Designing an antibody Fv against a Caulobacteraceae head decoration protein

The surface covered by the starting antibody Fv on this head decoration protein from Caulobacteraceae centred on a short helix bearing aromatic, aliphatic and charged side chains. It extended over the loop leading into that helix and onto a second helix near the N terminus.

Target sequence: MSIITGEAEAAYEDFAEDFEDGVLTVPGEATSDGQGGWVPGAPVTHDCKALVTDYSDYRRISLGIPATDRQVLVLGGSLPAGVIPAKGHKITAPDPSNGGAMRTFDVIAKTGDPASALYKLQAS

Starting Fv: VH: EVQLVESGPALVKPTQTLTLTCSFSGFSLDSDDVALSWIRQPPGKALEWLALIDVIDDKTYITYSSSLKTRLTISKDTSKSQVVLTMTNMDPVDTATYYCARIRIGIITGTFGLDLWGRGTLVTVSS VL: QPVLTQPPSASGTPGQRVTISCSGSSSNIGGFRVSWYQQVPGTAPKLLIYGNNKRASGVPDRFSGSKSATSASLAISGLQSEDEADYYCAAADSSLGEPFVFGGGTKLTVL

Structure prediction before any mutation:
Amino acid sequence: MSIITGEAEAAYEDFAEDFEDGVLTVPGEATSDGQGGWVPGAPVTHDCKALVTDYSDYRRISLGIPATDRQVLVLGGSLPAGVIPAKGHKITAPDPSNGGAMRTFDVIAKTGDPASALYKLQAS
Amino acid sequence: EVQLVESGPALVKPTQTLTLTCSFSGFSLDSDDVALSWIRQPPGKALEWLALIDVIDDKTYITYSSSLKTRLTISKDTSKSQVVLTMTNMDPVDTATYYCARIRIGIITGTFGLDLWGRGTLVTVSS
Amino acid sequence: QPVLTQPPSASGTPGQRVTISCSGSSSNIGGFRVSWYQQVPGTAPKLLIYGNNKRASGVPDRFSGSKSATSASLAISGLQSEDEADYYCAAADSSLGEPFVFGGGTKLTVL
Repeated sequence: MSIITGEAEAAYEDFAEDFEDGVLTVPGEATSDGQGGWVPGAPVTHDCKALVTDYSDYRRISLGIPATDRQVLVLGGSLPAGVIPAKGHKITAPDPSNGGAMRTFDVIAKTGDPASALYKLQAS
Repeated sequence: EVQLVESGPALVKPTQTLTLTCSFSGFSLDSDDVALSWIRQPPGKALEWLALIDVIDDKTYITYSSSLKTRLTISKDTSKSQVVLTMTNMDPVDTATYYCARIRIGIITGTFGLDLWGRGTLVTVSS
Repeated sequence: QPVLTQPPSASGTPGQRVTISCSGSSSNIGGFRVSWYQQVPGTAPKLLIYGNNKRASGVPDRFSGSKSATSASLAISGLQSEDEADYYCAAADSSLGEPFVFGGGTKLTVL
């Protein structure tokens, strides 16, 4: 069984319909106010498919993941070309631990998926 | 067919370094959905966790028992599907059965415990 | 002393329900999920329960787990002679920085 990338990608495709409608929010670029200060640009939103999951307890310990953080999976193919989640973005998705209510998380980190089929976000 | 097999010496003299090998098959340690751990059990006594090795995004993460960490080193050899534990300065109180065990992490289903264990290898420390 | 405290022994007769307790603290059971392991003498441990209350594959539904505050419990209903074994609880511990700390084990005798 090839298990490094091919089987993991195939498993994600098998679960693609279990992902929920979500929104990735990208902060706008700051612009000058003409007086030596800055104003934030308008945020840009992108629809996506996301799944709010949890971290294993052992990985919380070994990686120092705070108890308040969740793992949010985002299907790479559900985002427009060139839109890549990153630290400082926000991800909004149904939270199964709160009856499926939509919750907005701050993206703290993105762990690598070499094929970009699935983004794994540490989200607070 | 997923298996873990421990191997190493049955007898070690005090002060020597113990080297144990866990040979595994049917899964890859470089996958984000598994990790390997070493646990020991002195005869007639409780289980004691020793070390864990985990690979996430091709980066290796290692955690050791807080009480034994100065004596333990864990490493992997992915070309041989093996994990190696060394424990320095062996003492008769270190006589135990040593187990290799797997943690499975479901991509969606979350945290599992130690879901697969080898049969263990007894190491006796005696002069 | 084990980080998690279990009674050293428990007993019951076939058909009875027995429970095995596991007492911890806010740094382990209070913040993390509990797993349970069965060890038949002379064999390796086997996962019974993970995630506080979920049965591992192949484990009969007469085994159940629960957690309340800093304590956990394994219950065995309809006790059978083959349930005679040692039982261990485990959880992560944040104060030690350890992903697994085990209880001291409980020897269950049937009869």

All structures and binding outcomes were computed, and none was measured. Binder residues carry H: or L: for the heavy or light chain, and target residues have no prefix. Numbering runs sequentially along each chain.

1. The first step made H:D30Y/H:A35L/L:R33L. H:D30 had grazed I4, and H:A35 had rested against Y58. L:R33 had formed salt bridges with D54 and D57 and a hydrogen bond to the Y55 backbone. The swaps had no predicted effect on binding and were set aside. The pose shifted, H:L35 only brushed Y58 and R59, and L:L33 retained just its backbone hydrogen bond to D57. The lost salt bridges may have contributed little, as is common when water competes for charged groups.

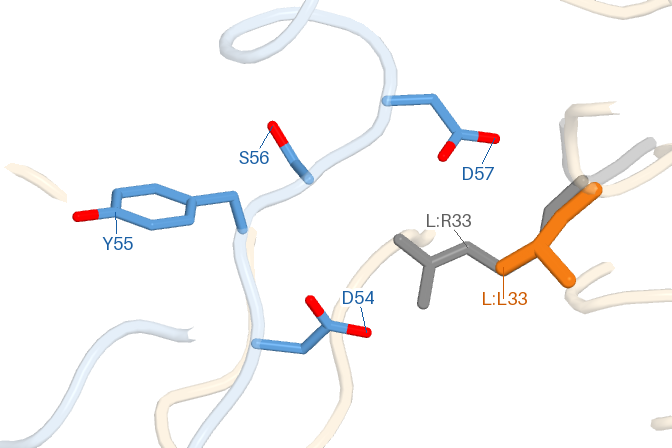
L:R33L beside D54, Y55 and D57, with the old side chain gray, the new one orange and target residues blue. Here and below, any dashes link polar atoms that lie close in one sampled model; the discussion ignores those that don't recur across predictions.

2. In H:F27V/H:I56K/H:I107F, H:F27 had lacked a steady contact, H:I56 had lain against R59 and L63, and H:I107 had met Y12. The variant was predicted to bind worse and was dropped. In an altered pose, H:K56 kept the same neighbours, while H:F107 reached A11 and L118 as well as Y12. Lysine beside the positive R59 may have been unfavorable, although no swap was tested alone.

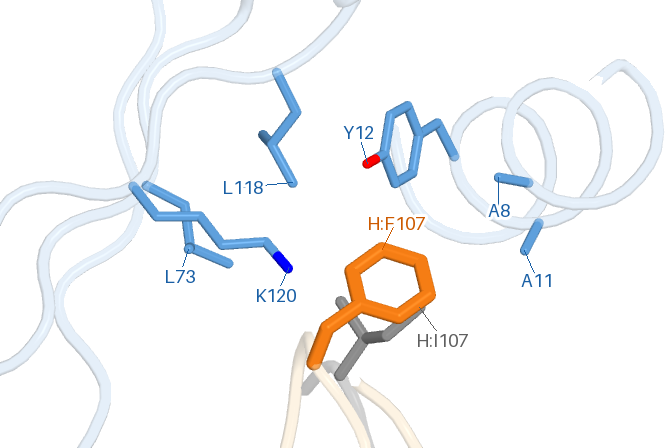
H:I107F among A11, Y12 and L118.

3. H:T111S/L:R33Y replaced the arginine paired with D54 and D57, along with a threonine that had touched S56 and hydrogen-bonded to the D57 backbone. The modelled complex was likely no different in strength from the running best, which stayed. H:S111 had no steady contact, and L:Y33 kept only the backbone bond. As the binder moved, H:F112 met D57 and Y58, and H:I108 formed a backbone hydrogen bond with D54, perhaps offsetting the losses.

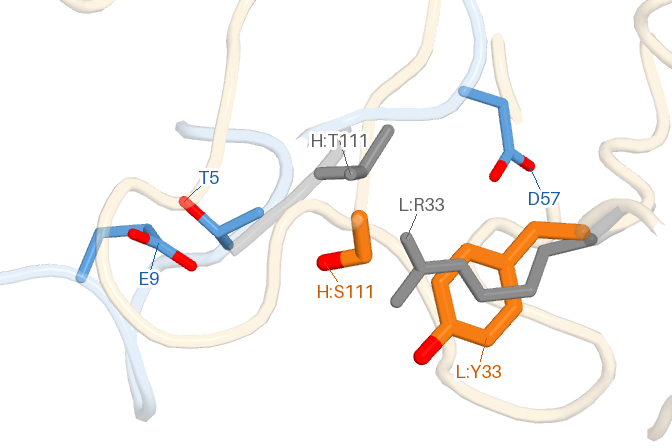
L:R33Y/H:T111S with T5, E9 and D57, the old binder superposed on the new pose.

4. H:F27Y/H:I56F revisited the noncontacting H:F27 and the isoleucine against R59 and L63. The pair weakened predicted binding and was discarded. H:F56 touched the same residues and H:Y27 still had no partner, but the pose changed and L:R33 no longer lay against D57. With step 2, this suggested that isoleucine fitted best at H:56, although both steps also altered H:F27, which might support its own loop.

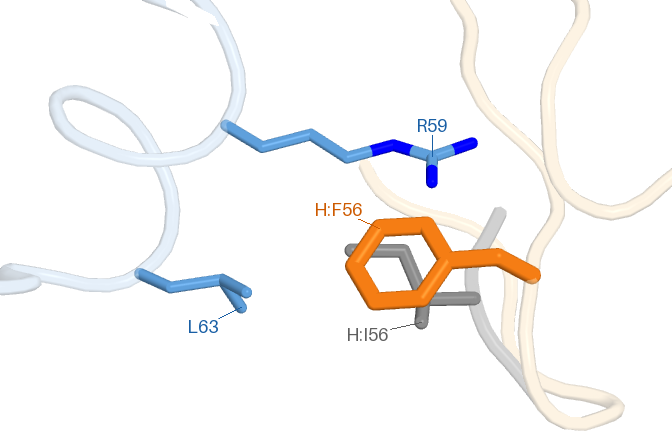
H:I56F beside R59 and L63.

5. H:D57G/L:F32H/L:R33Y changed the salt-bridging arginine and two other contacts. H:D57 had touched T111 and G112, hydrogen-bonding to the latter's backbone, and L:F32 had covered D57 and I61. This variant bound worse in the prediction and was dropped. The binder shifted, H:G57 only skimmed G112 and D113, L:H32 lost I61, and L:Y33 kept just the backbone bond. Losing grip on both sides of the site probably outweighed a new contact between H:F112 and Y58.

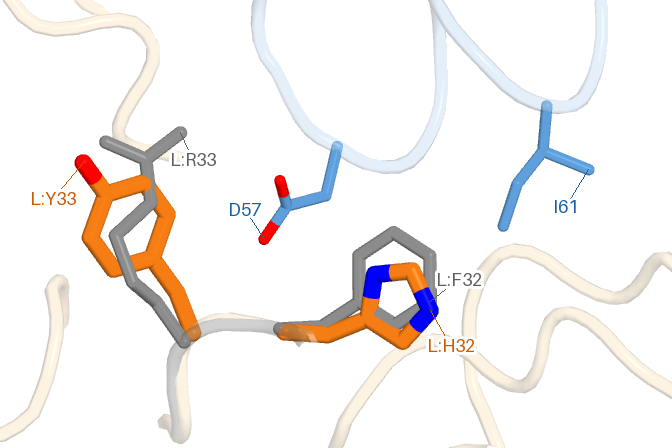
L:R33Y/L:F32H with D57 and I61, the old binder superposed on the new pose.

6. Before H:I107L/L:E98D/L:P99D, H:I107 had contacted Y12, L:E98 had grazed I61, and L:P99 had sat against Y58. The complex was expected to be far looser than with the running best, and the swaps were rejected. No reliable pose emerged, so new contacts could not be assigned. One plausible cause was the exchange of a rigid, nonpolar proline for a charge beside the Y58 ring.

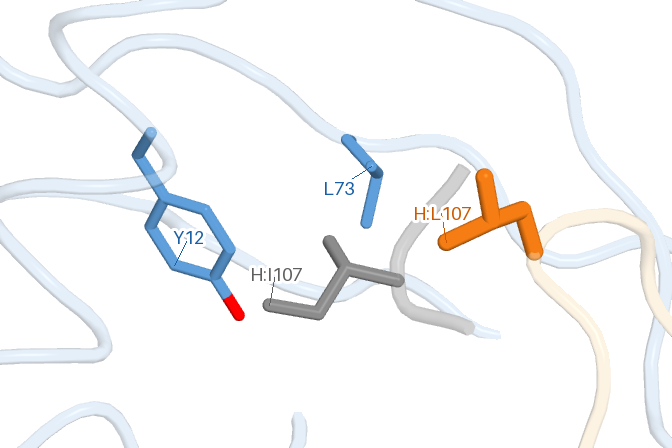
H:I107L with Y12 and L73, the variant superposed on the earlier pose.

7. In H:L52V/L:F32I/L:A92I, H:L52 had pressed on Y58, while D57 and I61 had been covered by L:F32 and lightly touched by L:A92. The swaps greatly weakened predicted binding and were discarded. L:I92 now met D57, Y58 and I61, but in the shifted pose H:V52 scarcely reached Y58, H:I103 left it, and L:I32 lost I61. Adding bulk on one side of Y58 while removing it on another probably distorted its pocket.

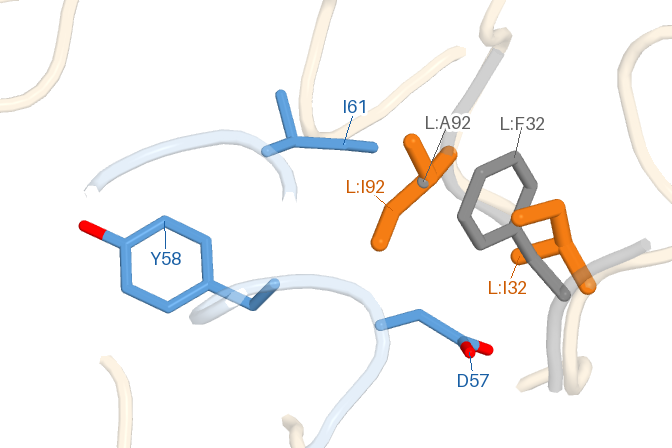
L:A92I/L:F32I with D57, Y58 and I61, the old binder superposed on the new pose.

8. L:G97Y/L:P99W put large aromatics in place of a glycine that had brushed I61 and the proline against Y58. The variant was predicted to bind far worse and was dropped. Again, the binder could not be placed with confidence. The rings may have crowded the target helix, or the loop may have needed glycine and proline to hold its shape.

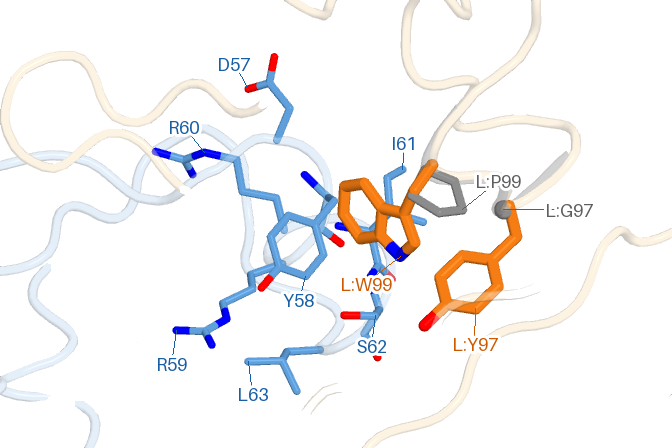
L:P99W/L:G97Y with target residues D57 to L63, the variant superposed on the earlier pose.

9. H:I105D/L:F32H/L:R33Y repeated the two light-chain swaps around D57 and replaced an isoleucine that had lain against Y58 and R59. The computed complex was about as tight as with the running best, which was retained. In a shifted pose, H:D105 hydrogen-bonded to S56, L:H32 to D57 and L:Y33 to D54, while H:F112 met D57 and Y58. These contacts may have compensated for the missing salt bridges. The comparison also cast suspicion on H:D57G in step 5.

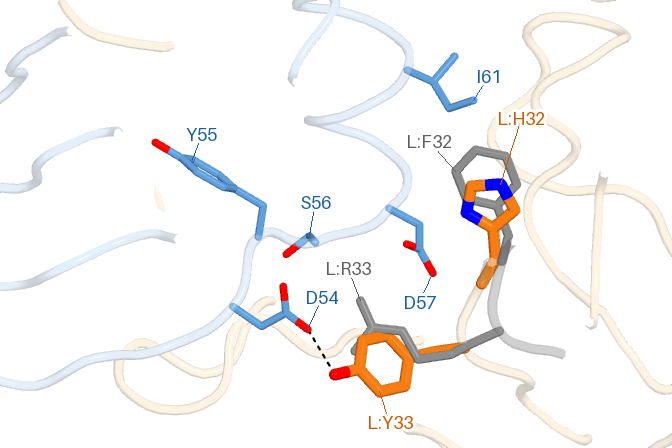
L:R33Y/L:F32H beside D54, D57 and I61.

10. H:I108R/H:F112D introduced two charges into the third heavy-chain loop, where H:I108 had touched F15 and L51 and H:F112 had lacked a steady partner. The pair improved predicted binding and became the running best. The pose adjusted, and H:R108 formed a salt bridge with D18, while its backbone and that of H:I107 bonded to T53. H:D112 met S56 and Y58 and hydrogen-bonded to the D57 backbone. Arginine plausibly suited a nonpolar patch bordered by an acid, but its contribution was not isolated.

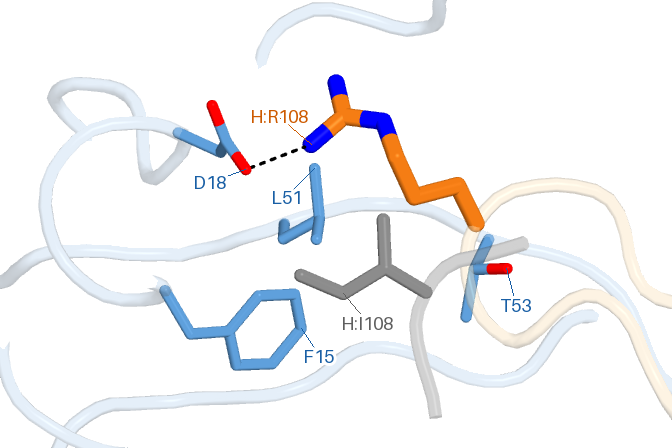
H:I108R among F15, D18, L51 and T53.

11. On this background, H:I105D/H:G110R replaced an isoleucine touching S56, Y58 and R59 and a glycine skimming T53 through D57. The variant showed no predicted gain or loss and was not kept. H:D105 bonded to S56 and paired with R59, and H:R110 bonded to T53 and the D54 backbone. However, H:D54 lost its hold on Y58, and H:D112 came close to the likewise negative D57, so gains and costs may have cancelled.

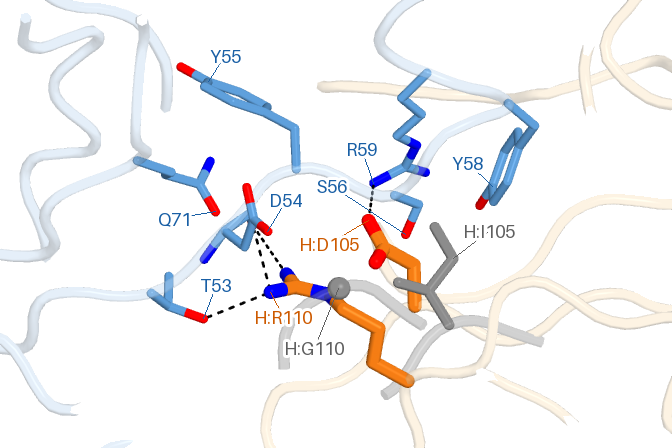
H:I105D/H:G110R with T53, D54, S56, Y58 and R59.

12. In H:G106E/H:D112G/L:S94A, H:G106 had made no steady contact, H:D112 had engaged S56, Y58 and the D57 backbone, and L:S94 had grazed I61. The complex was predicted to be tighter, and this design became the running best. Neither H:E106 nor H:G112 held the target, and L:A94 still only grazed I61. Elsewhere, H:D32 gained a hydrogen bond and packing with Y12, and H:D33 met A11, although H:D54 lost its hydrogen bond to Y58. Removing an acid near D57 may have helped, but the local contacts did not explain the gain.

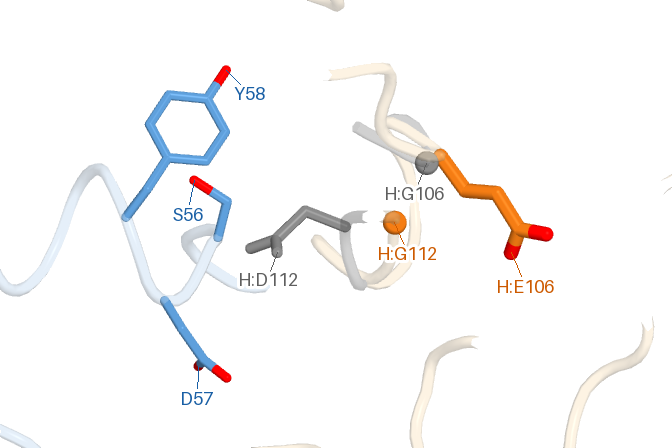
H:D112G/H:G106E with S56, D57 and Y58.

13. L:F32Y/L:P99A altered the ring over D57 and I61 and the proline against Y58. The swaps left predicted binding essentially unchanged and were set aside. L:Y32 touched D57 and R60, and L:A99 still met Y58. Proline itself thus appeared dispensable, which suggested that charge or bulk at L:99 had mattered more in steps 6 and 8.

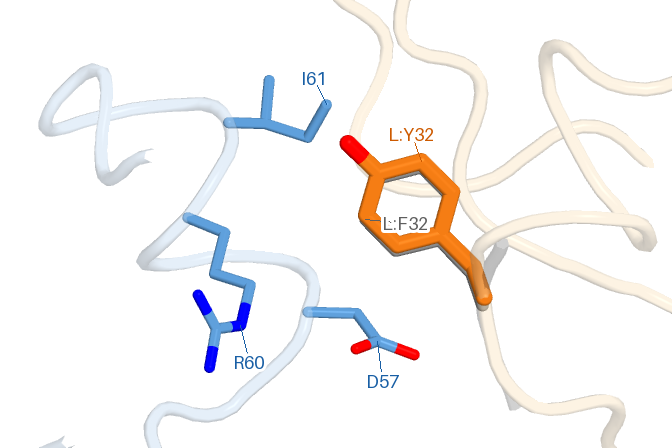
L:F32Y beside D57, R60 and I61.

14. Next came H:D32S/H:I107L. H:D32 had held Y12, paired with K120 and bonded through its backbone to R59, while H:I107 had covered Y12 and F15. The variant was expected to bind about equally well and was not adopted. H:S32 kept the Y12 packing and the backbone bond, and H:L107 added A11. The K120 salt bridge and Y12 hydrogen bond seemed expendable, unless the leucine made up for them.

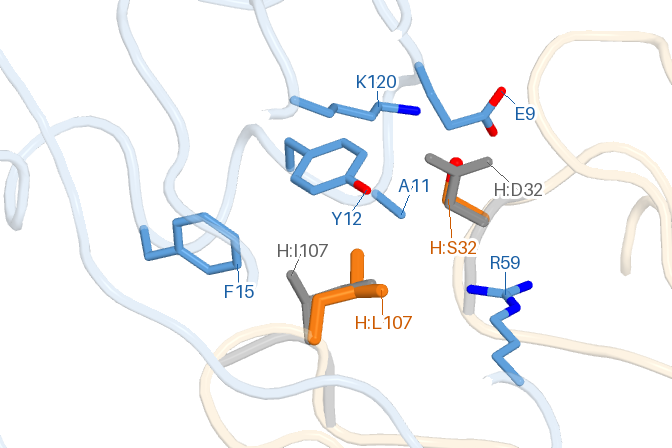
H:D32S/H:I107L with A11, Y12, F15, R59 and K120.

15. H:D32L/H:V34L/H:G110S replaced that same aspartate, a valine grazing Y58 and R59, and a glycine skimming D54 through D57. The modelled complex was likely looser than with the running best, so the swaps were dropped. H:L32 touched Y12 and K120 but lost the backbone bond to R59, and H:L34 remained marginal. H:S110 bonded to Q71 and the D54 backbone, while packing at A11 and D18 was lost elsewhere. Because serine at H:32 had preserved the R59 bond, its loss was a plausible cause.

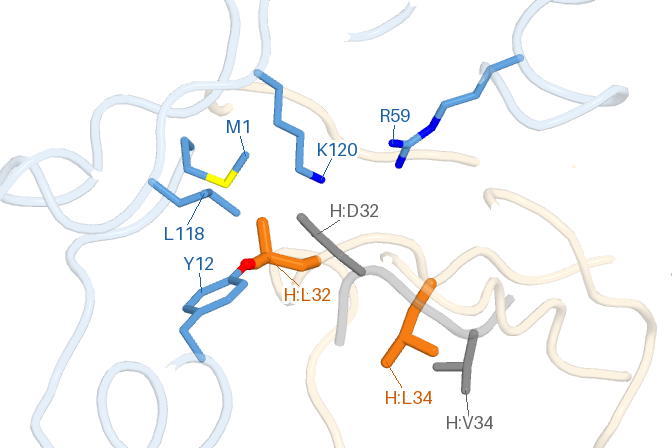
H:D32L/H:V34L with Y12, R59 and K120.

16. In H:D30Q/H:Y61F, H:D30 had lightly touched A8, and H:Y61 had rested on L63. The swaps had no appreciable effect on computed binding and were not carried forward. Both contacts persisted, suggesting that L63 was served by the ring and had little use for the hydroxyl.

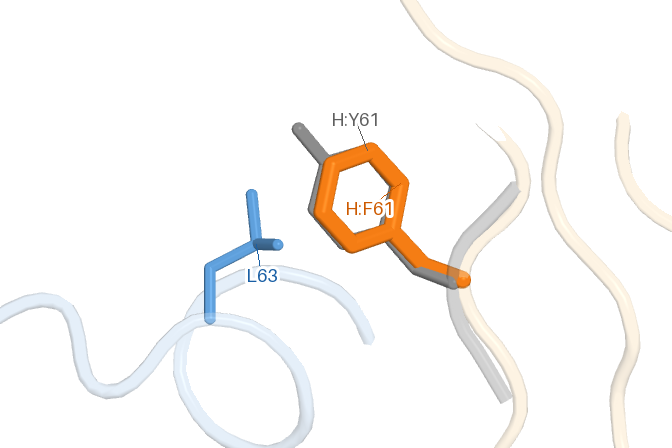
H:Y61F beside L63.

17. H:A35S/H:I107L/L:E98Q changed an alanine against Y58, the isoleucine over Y12 and F15, and a glutamate brushing I61. The variant was predicted to bind worse and was dropped. Neither H:S35 nor H:D54 held against Y58, H:L107 kept only F15, and L:Q98 still brushed I61. Since H:I107L had been tolerated in step 14, a polar hydroxyl in the Y58 pocket was the likelier cause.

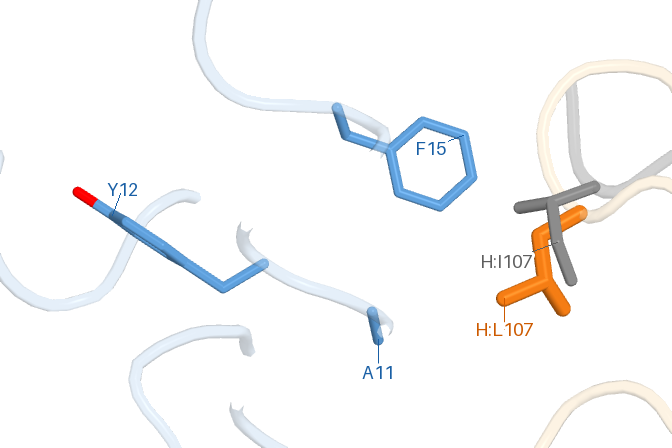
H:I107L beside A11, Y12 and F15.

The best design overall came from step 12 and was predicted to bind far better than the start, with a confidently modelled interface. It carried H:G106E/H:I108R/H:F112G/L:S94A.

Final Fv: VH: EVQLVESGPALVKPTQTLTLTCSFSGFSLDSDDVALSWIRQPPGKALEWLALIDVIDDKTYITYSSSLKTRLTISKDTSKSQVVLTMTNMDPVDTATYYCARIRIEIRTGTGGLDLWGRGTLVTVSS VL: QPVLTQPPSASGTPGQRVTISCSGSSSNIGGFRVSWYQQVPGTAPKLLIYGNNKRASGVPDRFSGSKSATSASLAISGLQSEDEADYYCAAADASLGEPFVFGGGTKLTVL

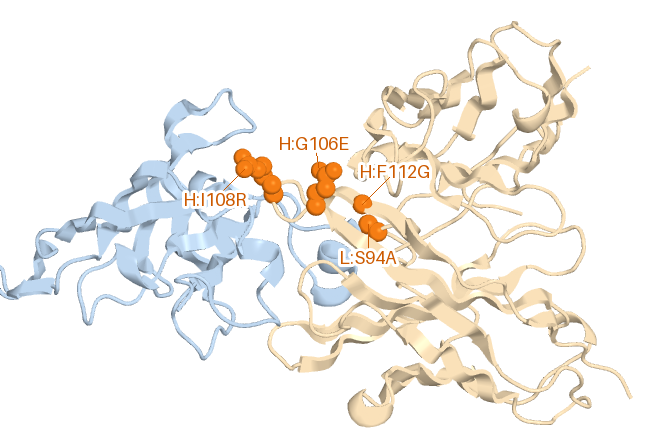
The final complex, with the target pale blue, the binder pale orange and side chains that differ from the start as orange spheres.

The predictions favored a snug, mostly nonpolar pocket for Y58, built from H:A35, H:L52, H:I103 and a small residue at L:99, with H:D54 alongside to pair with R59. Around it they favored isoleucine at H:56 against R59, aromatic rings at H:61 against L63 and L:32 against D57, and an aliphatic side chain at H:107 over Y12 and F15. The preferred polar arrangement had arginine at H:108 reaching D18, aspartate at H:57 near G112 and K120, and aspartate or serine at H:32 preserving the backbone bond to R59. Glycine at H:112 belonged to the best combination, whereas the L:R33 salt bridges appeared replaceable.

With the caution that every swap came in a group, the predictions argued against charge or large rings at L:99, added bulk at L:92, a shorter side chain at H:52, serine at H:35 and leucine at H:32. Extra polar contacts did not reliably help, and the largest predicted losses all involved changes around Y58.